The target is a sulfatase-modifying factor enzyme-like domain-containing protein from the Bacteroidota/Chlorobiota group: MRSLFALLLLGFISSPLQDHSGMIKIPAGELRPFLLLAGQNGRIKVHSFYLDIHAVTNDEFLQFVKANPRWKRSGVSRAFADSNYLKQWAGDIEIGDDRIRNSPVTNISWFAANAYCKWKGKRLPTMDEWEYAAGAPPVNAKRGRDLSRIILEWYDHPNPAVLPVVGSTYKNRFGVYDMHGLIWEWVEDFNSVMPGSENRGPGGNPFVCGAGALGTANKEDYAAYMRYAFRESLQAAYTVGGLGFRCAQDIE

The starting design is a 65-residue minibinder: MKWVFVLEIKEKKDNKEKPASIIAEGDDDPKDGMSKIVKELRKRDVDDEIIPKNIRLVRKPEDKI

Structure prediction before any mutation:
Amino acid sequence: MRSLFALLLLGFISSPLQDHSGMIKIPAGELRPFLLLAGQNGRIKVHSFYLDIHAVTNDEFLQFVKANPRWKRSGVSRAFADSNYLKQWAGDIEIGDDRIRNSPVTNISWFAANAYCKWKGKRLPTMDEWEYAAGAPPVNAKRGRDLSRIILEWYDHPNPAVLPVVGSTYKNRFGVYDMHGLIWEWVEDFNSVMPGSENRGPGGNPFVCGAGALGTANKEDYAAYMRYAFRESLQAAYTVGGLGFRCAQDIE
Amino acid sequence: MKWVFVLEIKEKKDNKEKPASIIAEGDDDPKDGMSKIVKELRKRDVDDEIIPKNIRLVRKPEDKI
Repeated sequence: MRSLFALLLLGFISSPLQDHSGMIKIPAGELRPFLLLAGQNGRIKVHSFYLDIHAVTNDEFLQFVKANPRWKRSGVSRAFADSNYLKQWAGDIEIGDDRIRNSPVTNISWFAANAYCKWKGKRLPTMDEWEYAAGAPPVNAKRGRDLSRIILEWYDHPNPAVLPVVGSTYKNRFGVYDMHGLIWEWVEDFNSVMPGSENRGPGGNPFVCGAGALGTANKEDYAAYMRYAFRESLQAAYTVGGLGFRCAQDIE
Repeated sequence: MKWVFVLEIKEKKDNKEKPASIIAEGDDDPKDGMSKIVKELRKRDVDDEIIPKNIRLVRKPEDKI
């Protein structure tokens, strides 16, 4: 009777109310991955999911730190974030520079990003989800704002001292902002693309690349190499001034 | 914190392939190193003459936690 009662209770207990504000539903589709893993075909099915329309801002992350004091700059364990964690803030709960309140939060670890998303009832996107969502062309791409140009122009310059506000680069056809041209973003599985050396190409080459092996003519493919290489170079506790995140959520 | 980009490539000239490396360094922001790599690839015309073979981004060991 207790087990059946518990099953019936779980069946009628609604999940905590999911807050989809600030998110958009990404339709199901297929991703053609830039880097092919051994045994992977040329297409990956991506189920529909919710994605934040912009990266998490410094002001939003400040609310998380206030609610979760273990994530204060002075209180965080070095096992969970390196010594650059929130170095741009004036103090534990003081952003200090109002110009960055609505800029992406950066200098946060994977652990901090994951904890934030879980605190919101969300998760980090997978690499496939992120790449699928980021592959959508800009709205009005025919007016000289194609995706290739955005990506390559971003790599032309170092990061500015004050990162632009979220929503400031472009909106894509899914309705998501700044998937390129603002920051690198943490994903759930950031270093799973190149498992052990024996799972790589001949001679332990870290890349098994269909496009790169064919001498690709597309310059954005090279930017994708750089993005994947950056992900593979990370450890979960690393913090980087151009590395932030956004959250994703399953469809109930 | 220091970042080193090492891009191993094959240059394709006169129907011959030969190995080459592009190395860039940056101090605090890996984007500086990546920008140098992209600039160098533009000088070399990335279309048919550059075949990426291996790419890695390395954080120097002394920058550990």

The site centres on a hydrophobic surface formed by target Tyr155, Trp184, Tyr222, Tyr225, Met226 and Phe230, bordered by Asp156 and Asn159. The binder meets it with its helix and its first and third strands. All structures and outcomes described here are computed predictions, and none has been confirmed by experiment.

## Design 1: Met1Ala + Trp3Tyr + Leu7Asp

In the binder's first strand, Trp3 rests against target Tyr238, while Leu7 and the terminal Met1 have no lasting target contacts. With all three replaced, the design is a poorer predicted binder than the start. It yields no reliable pose, and the loss cannot be assigned to one replacement.

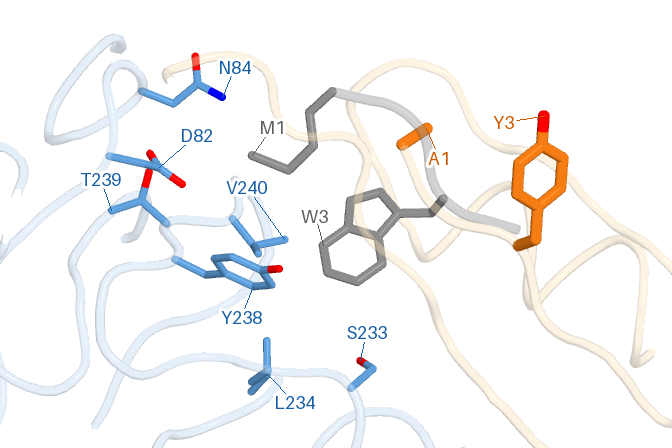
Trp3Tyr and Met1Ala are laid onto the earlier pose near target Ser233, Leu234 and Tyr238, with old side chains gray, new ones orange and target residues blue. In every panel, a dashed line is a polar contact in that particular model; the text counts only contacts that most of the models share.

## Design 2: Leu7Arg

Binder Leu7, which lies outside the interface, now changes alone. Predicted binding is weaker than for the start, again without a dependable pose. A charge here may disturb the binder's own fold.

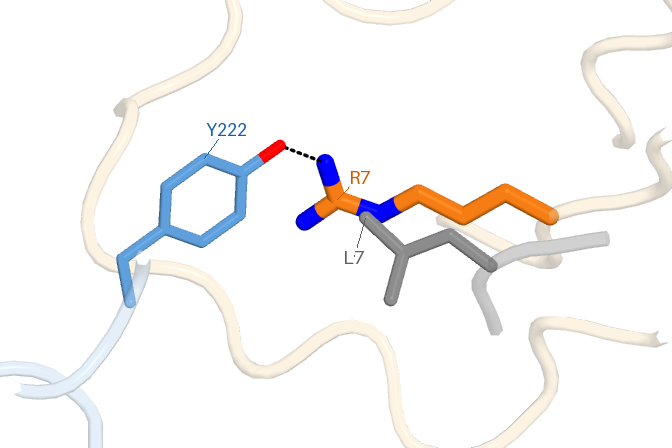
Leu7Arg is shown with target Tyr222.

## Design 3: Phe5Trp

Phe5, in the same strand, lies against target Met226. With tryptophan the design is predicted to bind more tightly and becomes the best design so far. Trp5 keeps Met226 and also reaches target Phe230, suggesting that the larger ring covers more of the hydrophobic surface.

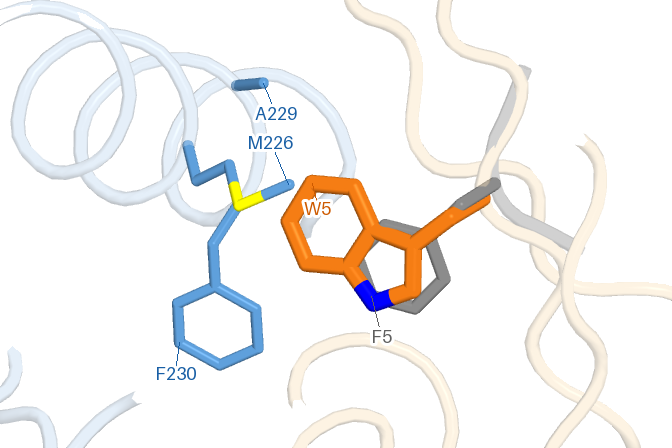
Phe5Trp is shown beside target Met226, Ala229 and Phe230.

## Design 4: Val58Glu

Val58, in the binder's third strand, makes no persistent contact with the target. Glutamate gives a better predicted binder and is carried forward with Trp5. Glu58 does not engage the target either, so the contacts leave the gain unexplained.

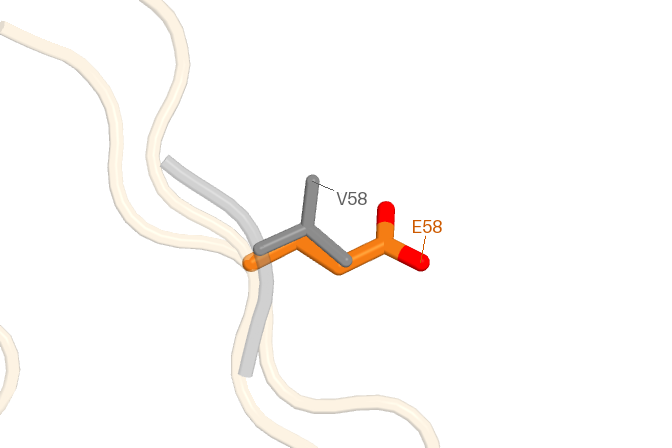
Val58Glu is shown with no target residue close enough to draw.

## Design 5: Met34Leu + Pro52Leu

On the binder's helix, Met34 sits against target Tyr155, Trp184 and Met226. In the third strand, Pro52 touches target Leu214 and shares a backbone hydrogen bond with Gly215. The pair of replacements tightens predicted binding, and both are kept.

Leu34 retains methionine's three partners, while Leu52 bonds to the backbone of target Thr216 and lies against Tyr222 and Tyr225. Leucine's backbone NH and longer hydrophobic reach may suit this spot better than proline, although neither replacement can be credited alone.

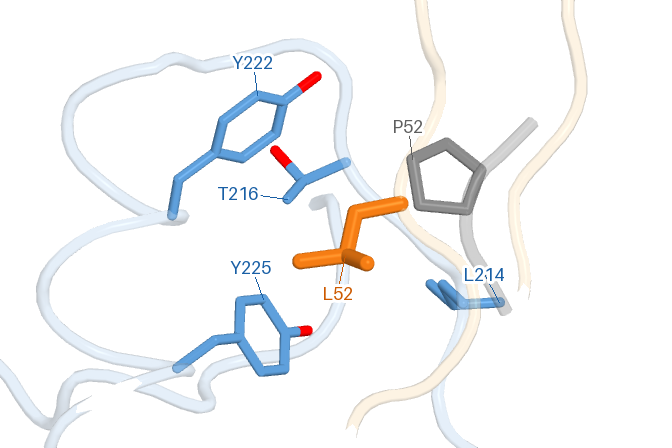
Pro52Leu is shown with target Leu214, Thr216, Tyr222 and Tyr225.

## Design 6: Leu34Ile + Lys39Phe

Binder Leu34 contacts target Tyr155, Trp184 and Met226, and binder Lys39 leans on target Asp156. This variant is predicted to bind more weakly than design 5. Ile34 keeps the same partners, but Phe39 has no steady contact. Removing a positive charge beside the aspartate, or placing a beta-branched residue in the helix, could be responsible.

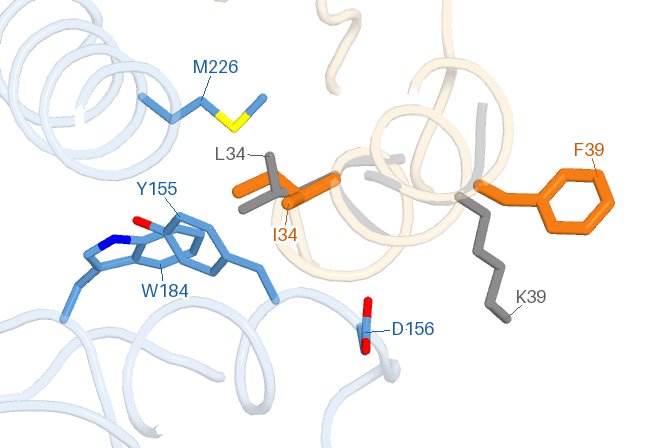
Leu34Ile and Lys39Phe are shown with target Tyr155, Asp156, Trp184 and Met226.

## Design 7: Leu52Gln

Binder Leu52 spans target Tyr222 and Tyr225 and bonds to the Thr216 backbone. Glutamine makes a much poorer predicted binder. It hydrogen-bonds to target Tyr225 and touches Cys209, but gives up Tyr222 and Thr216. A polar amide appears to substitute badly for leucine against the two rings.

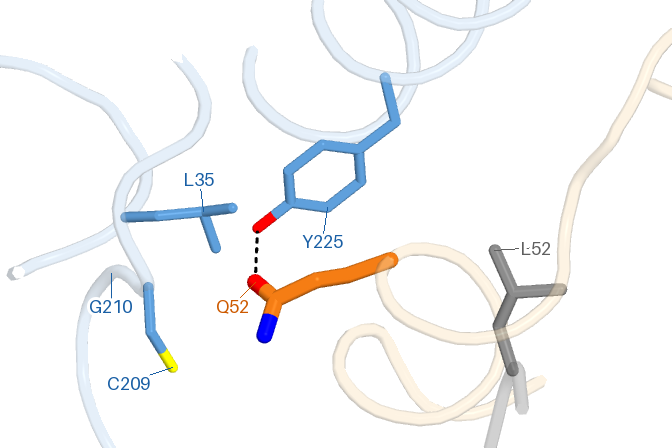
Leu52Gln is shown near target Cys209 and Tyr225, with the old binder laid onto the new pose.

## Design 8: Arg42Leu + Leu52Met + Ile55Leu

Binder Arg42 forms a salt bridge with target Asp156, Leu52 covers the two target tyrosines, and Ile55 meets target Tyr225, Met226 and Ala229. Predicted binding is far weaker than for design 5.

The binder shifts, with Leu42 against target Tyr222 and Met52 reaching target Phe207 to Cys209, while Leu55 keeps isoleucine's partners. The lost salt bridge and the rearrangement around position 52 are both plausible causes.

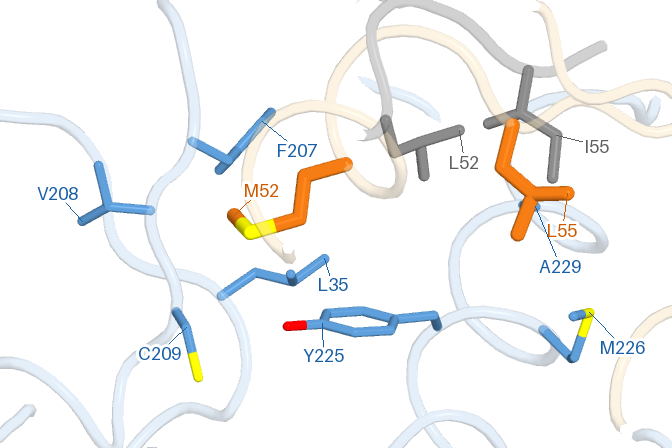
Leu52Met and Ile55Leu are shown near target Phe207, Cys209, Tyr225 and Met226, with the old binder laid onto the new pose.

## Design 9: Ile55Ser

Binder Ile55, resting on target Tyr225, Met226 and Ala229, is replaced alone. The result is a poorer predicted binder. Ser55 trades those contacts for a hydrogen bond to the Tyr225 backbone, which probably does not repay placing a hydroxyl on a nonpolar patch.

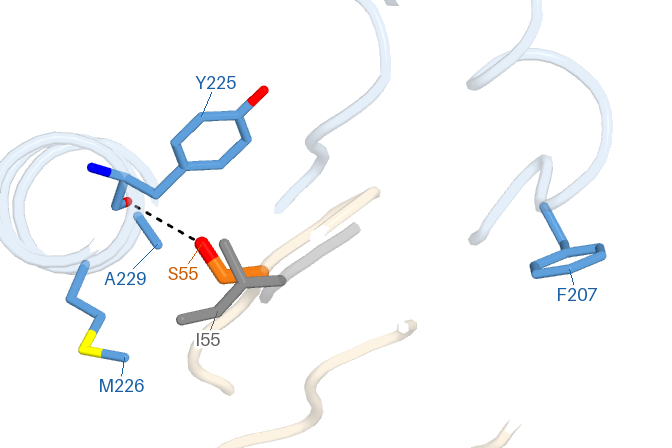
Ile55Ser is shown with target Phe207, Tyr225, Met226 and Ala229.

## Design 10: Asp28Asn + Pro30Ala + Asn54His

Binder Asp28, in a loop, pairs with target Lys87. Pro30 begins the helix against target Phe230 and Val240, and binder Asn54 grazes target Phe207. Together the replacements weaken predicted binding.

Asn28 loses the salt bridge, Ala30 exchanges target Val240 for Trp184, and His54 finds no stable partner. Losing either the charge or proline's rigidity may contribute.

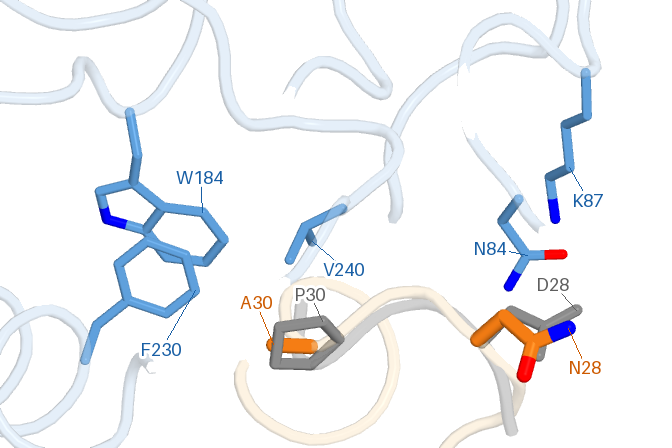
Pro30Ala and Asp28Asn are shown with target Lys87, Trp184, Phe230 and Val240.

## Design 11: Leu34Phe

Binder Leu34 sits among target Tyr155, Trp184 and Met226. With phenylalanine the design is predicted to bind much more weakly. Phe34 loses Trp184, and binder Lys31, Ser35 and Val38 each lose a contact, suggesting that the rigid ring is too bulky for the helix to seat properly.

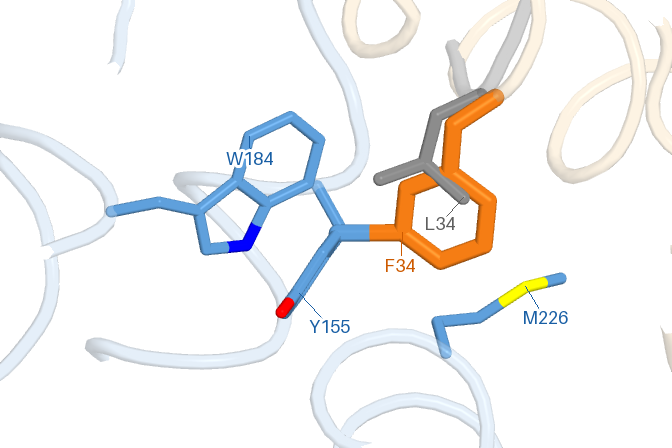
Leu34Phe is shown among target Tyr155, Trp184 and Met226.

## Design 12: Ile37Phe + Val38Glu + Glu49Asp

Binder Ile37 brushes target Met226, Val38 contacts target Tyr155, Asp156 and Met226, and Glu49 touches target Ala217. The variant is a far poorer predicted binder than design 5.

Phe37 settles on Met226 and Asp49 loses contact, while Glu38 brings its negative charge close to target Asp156. Repulsion is a likely contributor, though its effect is not isolated.

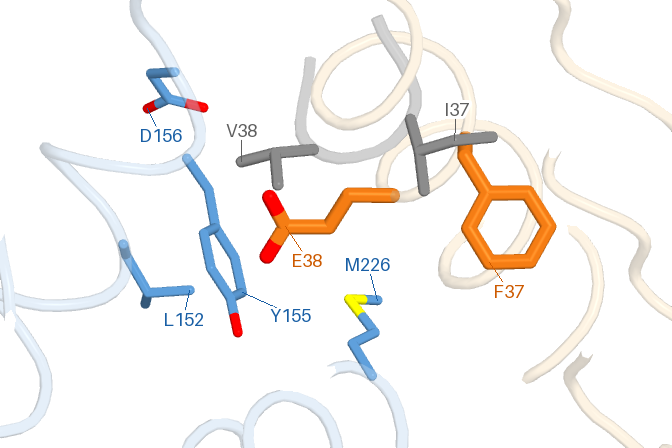
Val38Glu and Ile37Phe are shown with target Leu152, Tyr155, Asp156 and Met226.

## Design 13: Leu52Ser

Binder Leu52, the partner of target Thr216, Tyr222 and Tyr225, now becomes serine. Predicted binding weakens sharply. The pose moves, and Ser52 retains only Tyr225. As with glutamine, the likely cost is the loss of nonpolar packing across both rings.

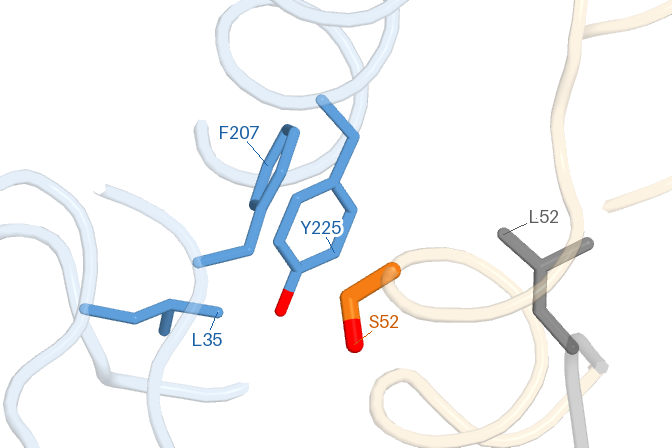
Leu52Ser is shown near target Phe207 and Tyr225, with the old binder laid onto the new pose.

## Design 14: Val38Arg

Binder Val38 lies against target Tyr155, Asp156 and Met226. The arginine variant is predicted to bind far more weakly, leaving design 5 the best design so far.

Arg38 gains a salt bridge with target Asp156 and a hydrogen bond to Tyr222, but it loses Met226, and binder Pro30 and Lys31 shed contacts. The position seems to need a compact nonpolar residue more than a complementary charge.

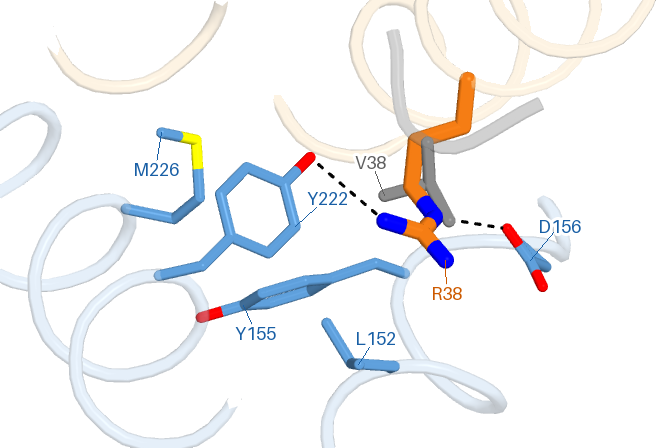
Val38Arg is shown with target Tyr155, Asp156, Tyr222 and Met226.

## Design 15: Asp45Glu + Arg56Lys + Leu57Ala

Binder Asp45 forms a salt bridge with target Lys219, Arg56 skims target Ala229, and Leu57 rests on target Phe230 and Ser233. The combination is a better predicted binder than design 5, and all three replacements are kept.

Glu45 and Lys56 preserve their predecessors' contacts. Ala57 largely withdraws, while binder Trp3 gains Phe230 and Ser233. The smaller residue may make room for the tryptophan, but the three contributions cannot be separated.

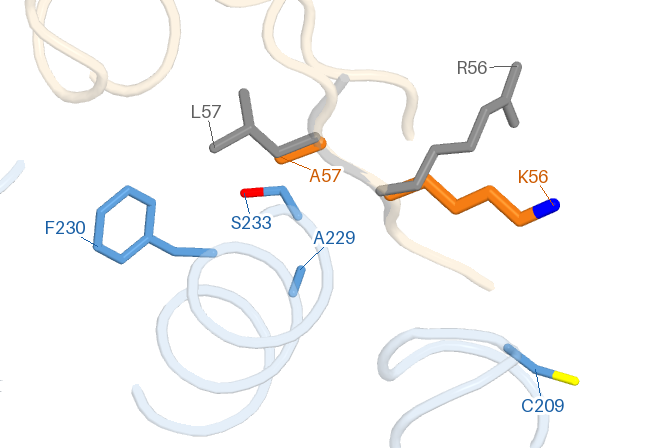
Leu57Ala and Arg56Lys are shown with target Ala229, Phe230 and Ser233.

## Design 16: Arg42Lys + Asn54Ala + Ile55Ala

Binder Arg42 pairs with target Asp156, Asn54 shares a backbone hydrogen bond with target Gly212, and Ile55 contacts target Tyr225, Met226 and Ala229. Predicted binding is essentially unchanged from design 15, and the replacements are not kept.

Lys42 maintains the salt bridge and Ala54 touches target Phe207, while Ala55 keeps Tyr225 and bonds to the backbone of target Val208. These new contacts may offset the smaller side chain, so serine's earlier cost at position 55 may reflect polarity more than size.

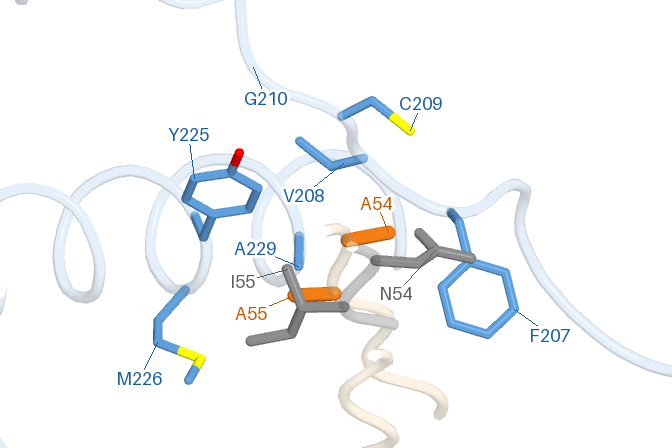
Ile55Ala and Asn54Ala are shown with target Phe207, Val208, Tyr225 and Met226.

## The final design

Design 15 is the best overall and is predicted to bind far more tightly than the start. It carries Phe5Trp + Met34Leu + Asp45Glu + Pro52Leu + Arg56Lys + Leu57Ala + Val58Glu.

Its sequence is: MKWVWVLEIKEKKDNKEKPASIIAEGDDDPKDGLSKIVKELRKREVDDEIILKNIKAERKPEDKI

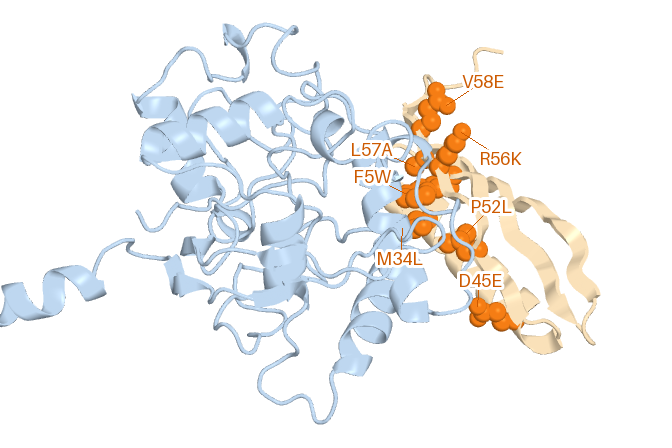
The final complex is shown with the target pale blue, the binder pale orange and side chains that differ from the start as orange spheres.

The predictions favor a closely fitted hydrophobic centre: tryptophans at binder positions 3 and 5 around target Phe230, leucine at 34 against target Tyr155, Trp184 and Met226, and a compact valine at 38. They also favor leucine at binder position 52 across target Tyr222 and Tyr225, where the strand makes backbone hydrogen bonds with the target loop from Gly212 to Thr216. Position 55 appears to prefer a nonpolar residue, and 57 can be small.

Around this centre, binder Lys31 hydrogen-bonds to the target backbone, basic residues at 39 and 42 face target Asp156, an acid at 45 faces target Lys219, and Arg59 pairs with target Asp82. The predictions disfavor a charge at binder positions 7 or 38, an aromatic ring at 34, and polar side chains at 52 or 55, even where these add a hydrogen bond or salt bridge.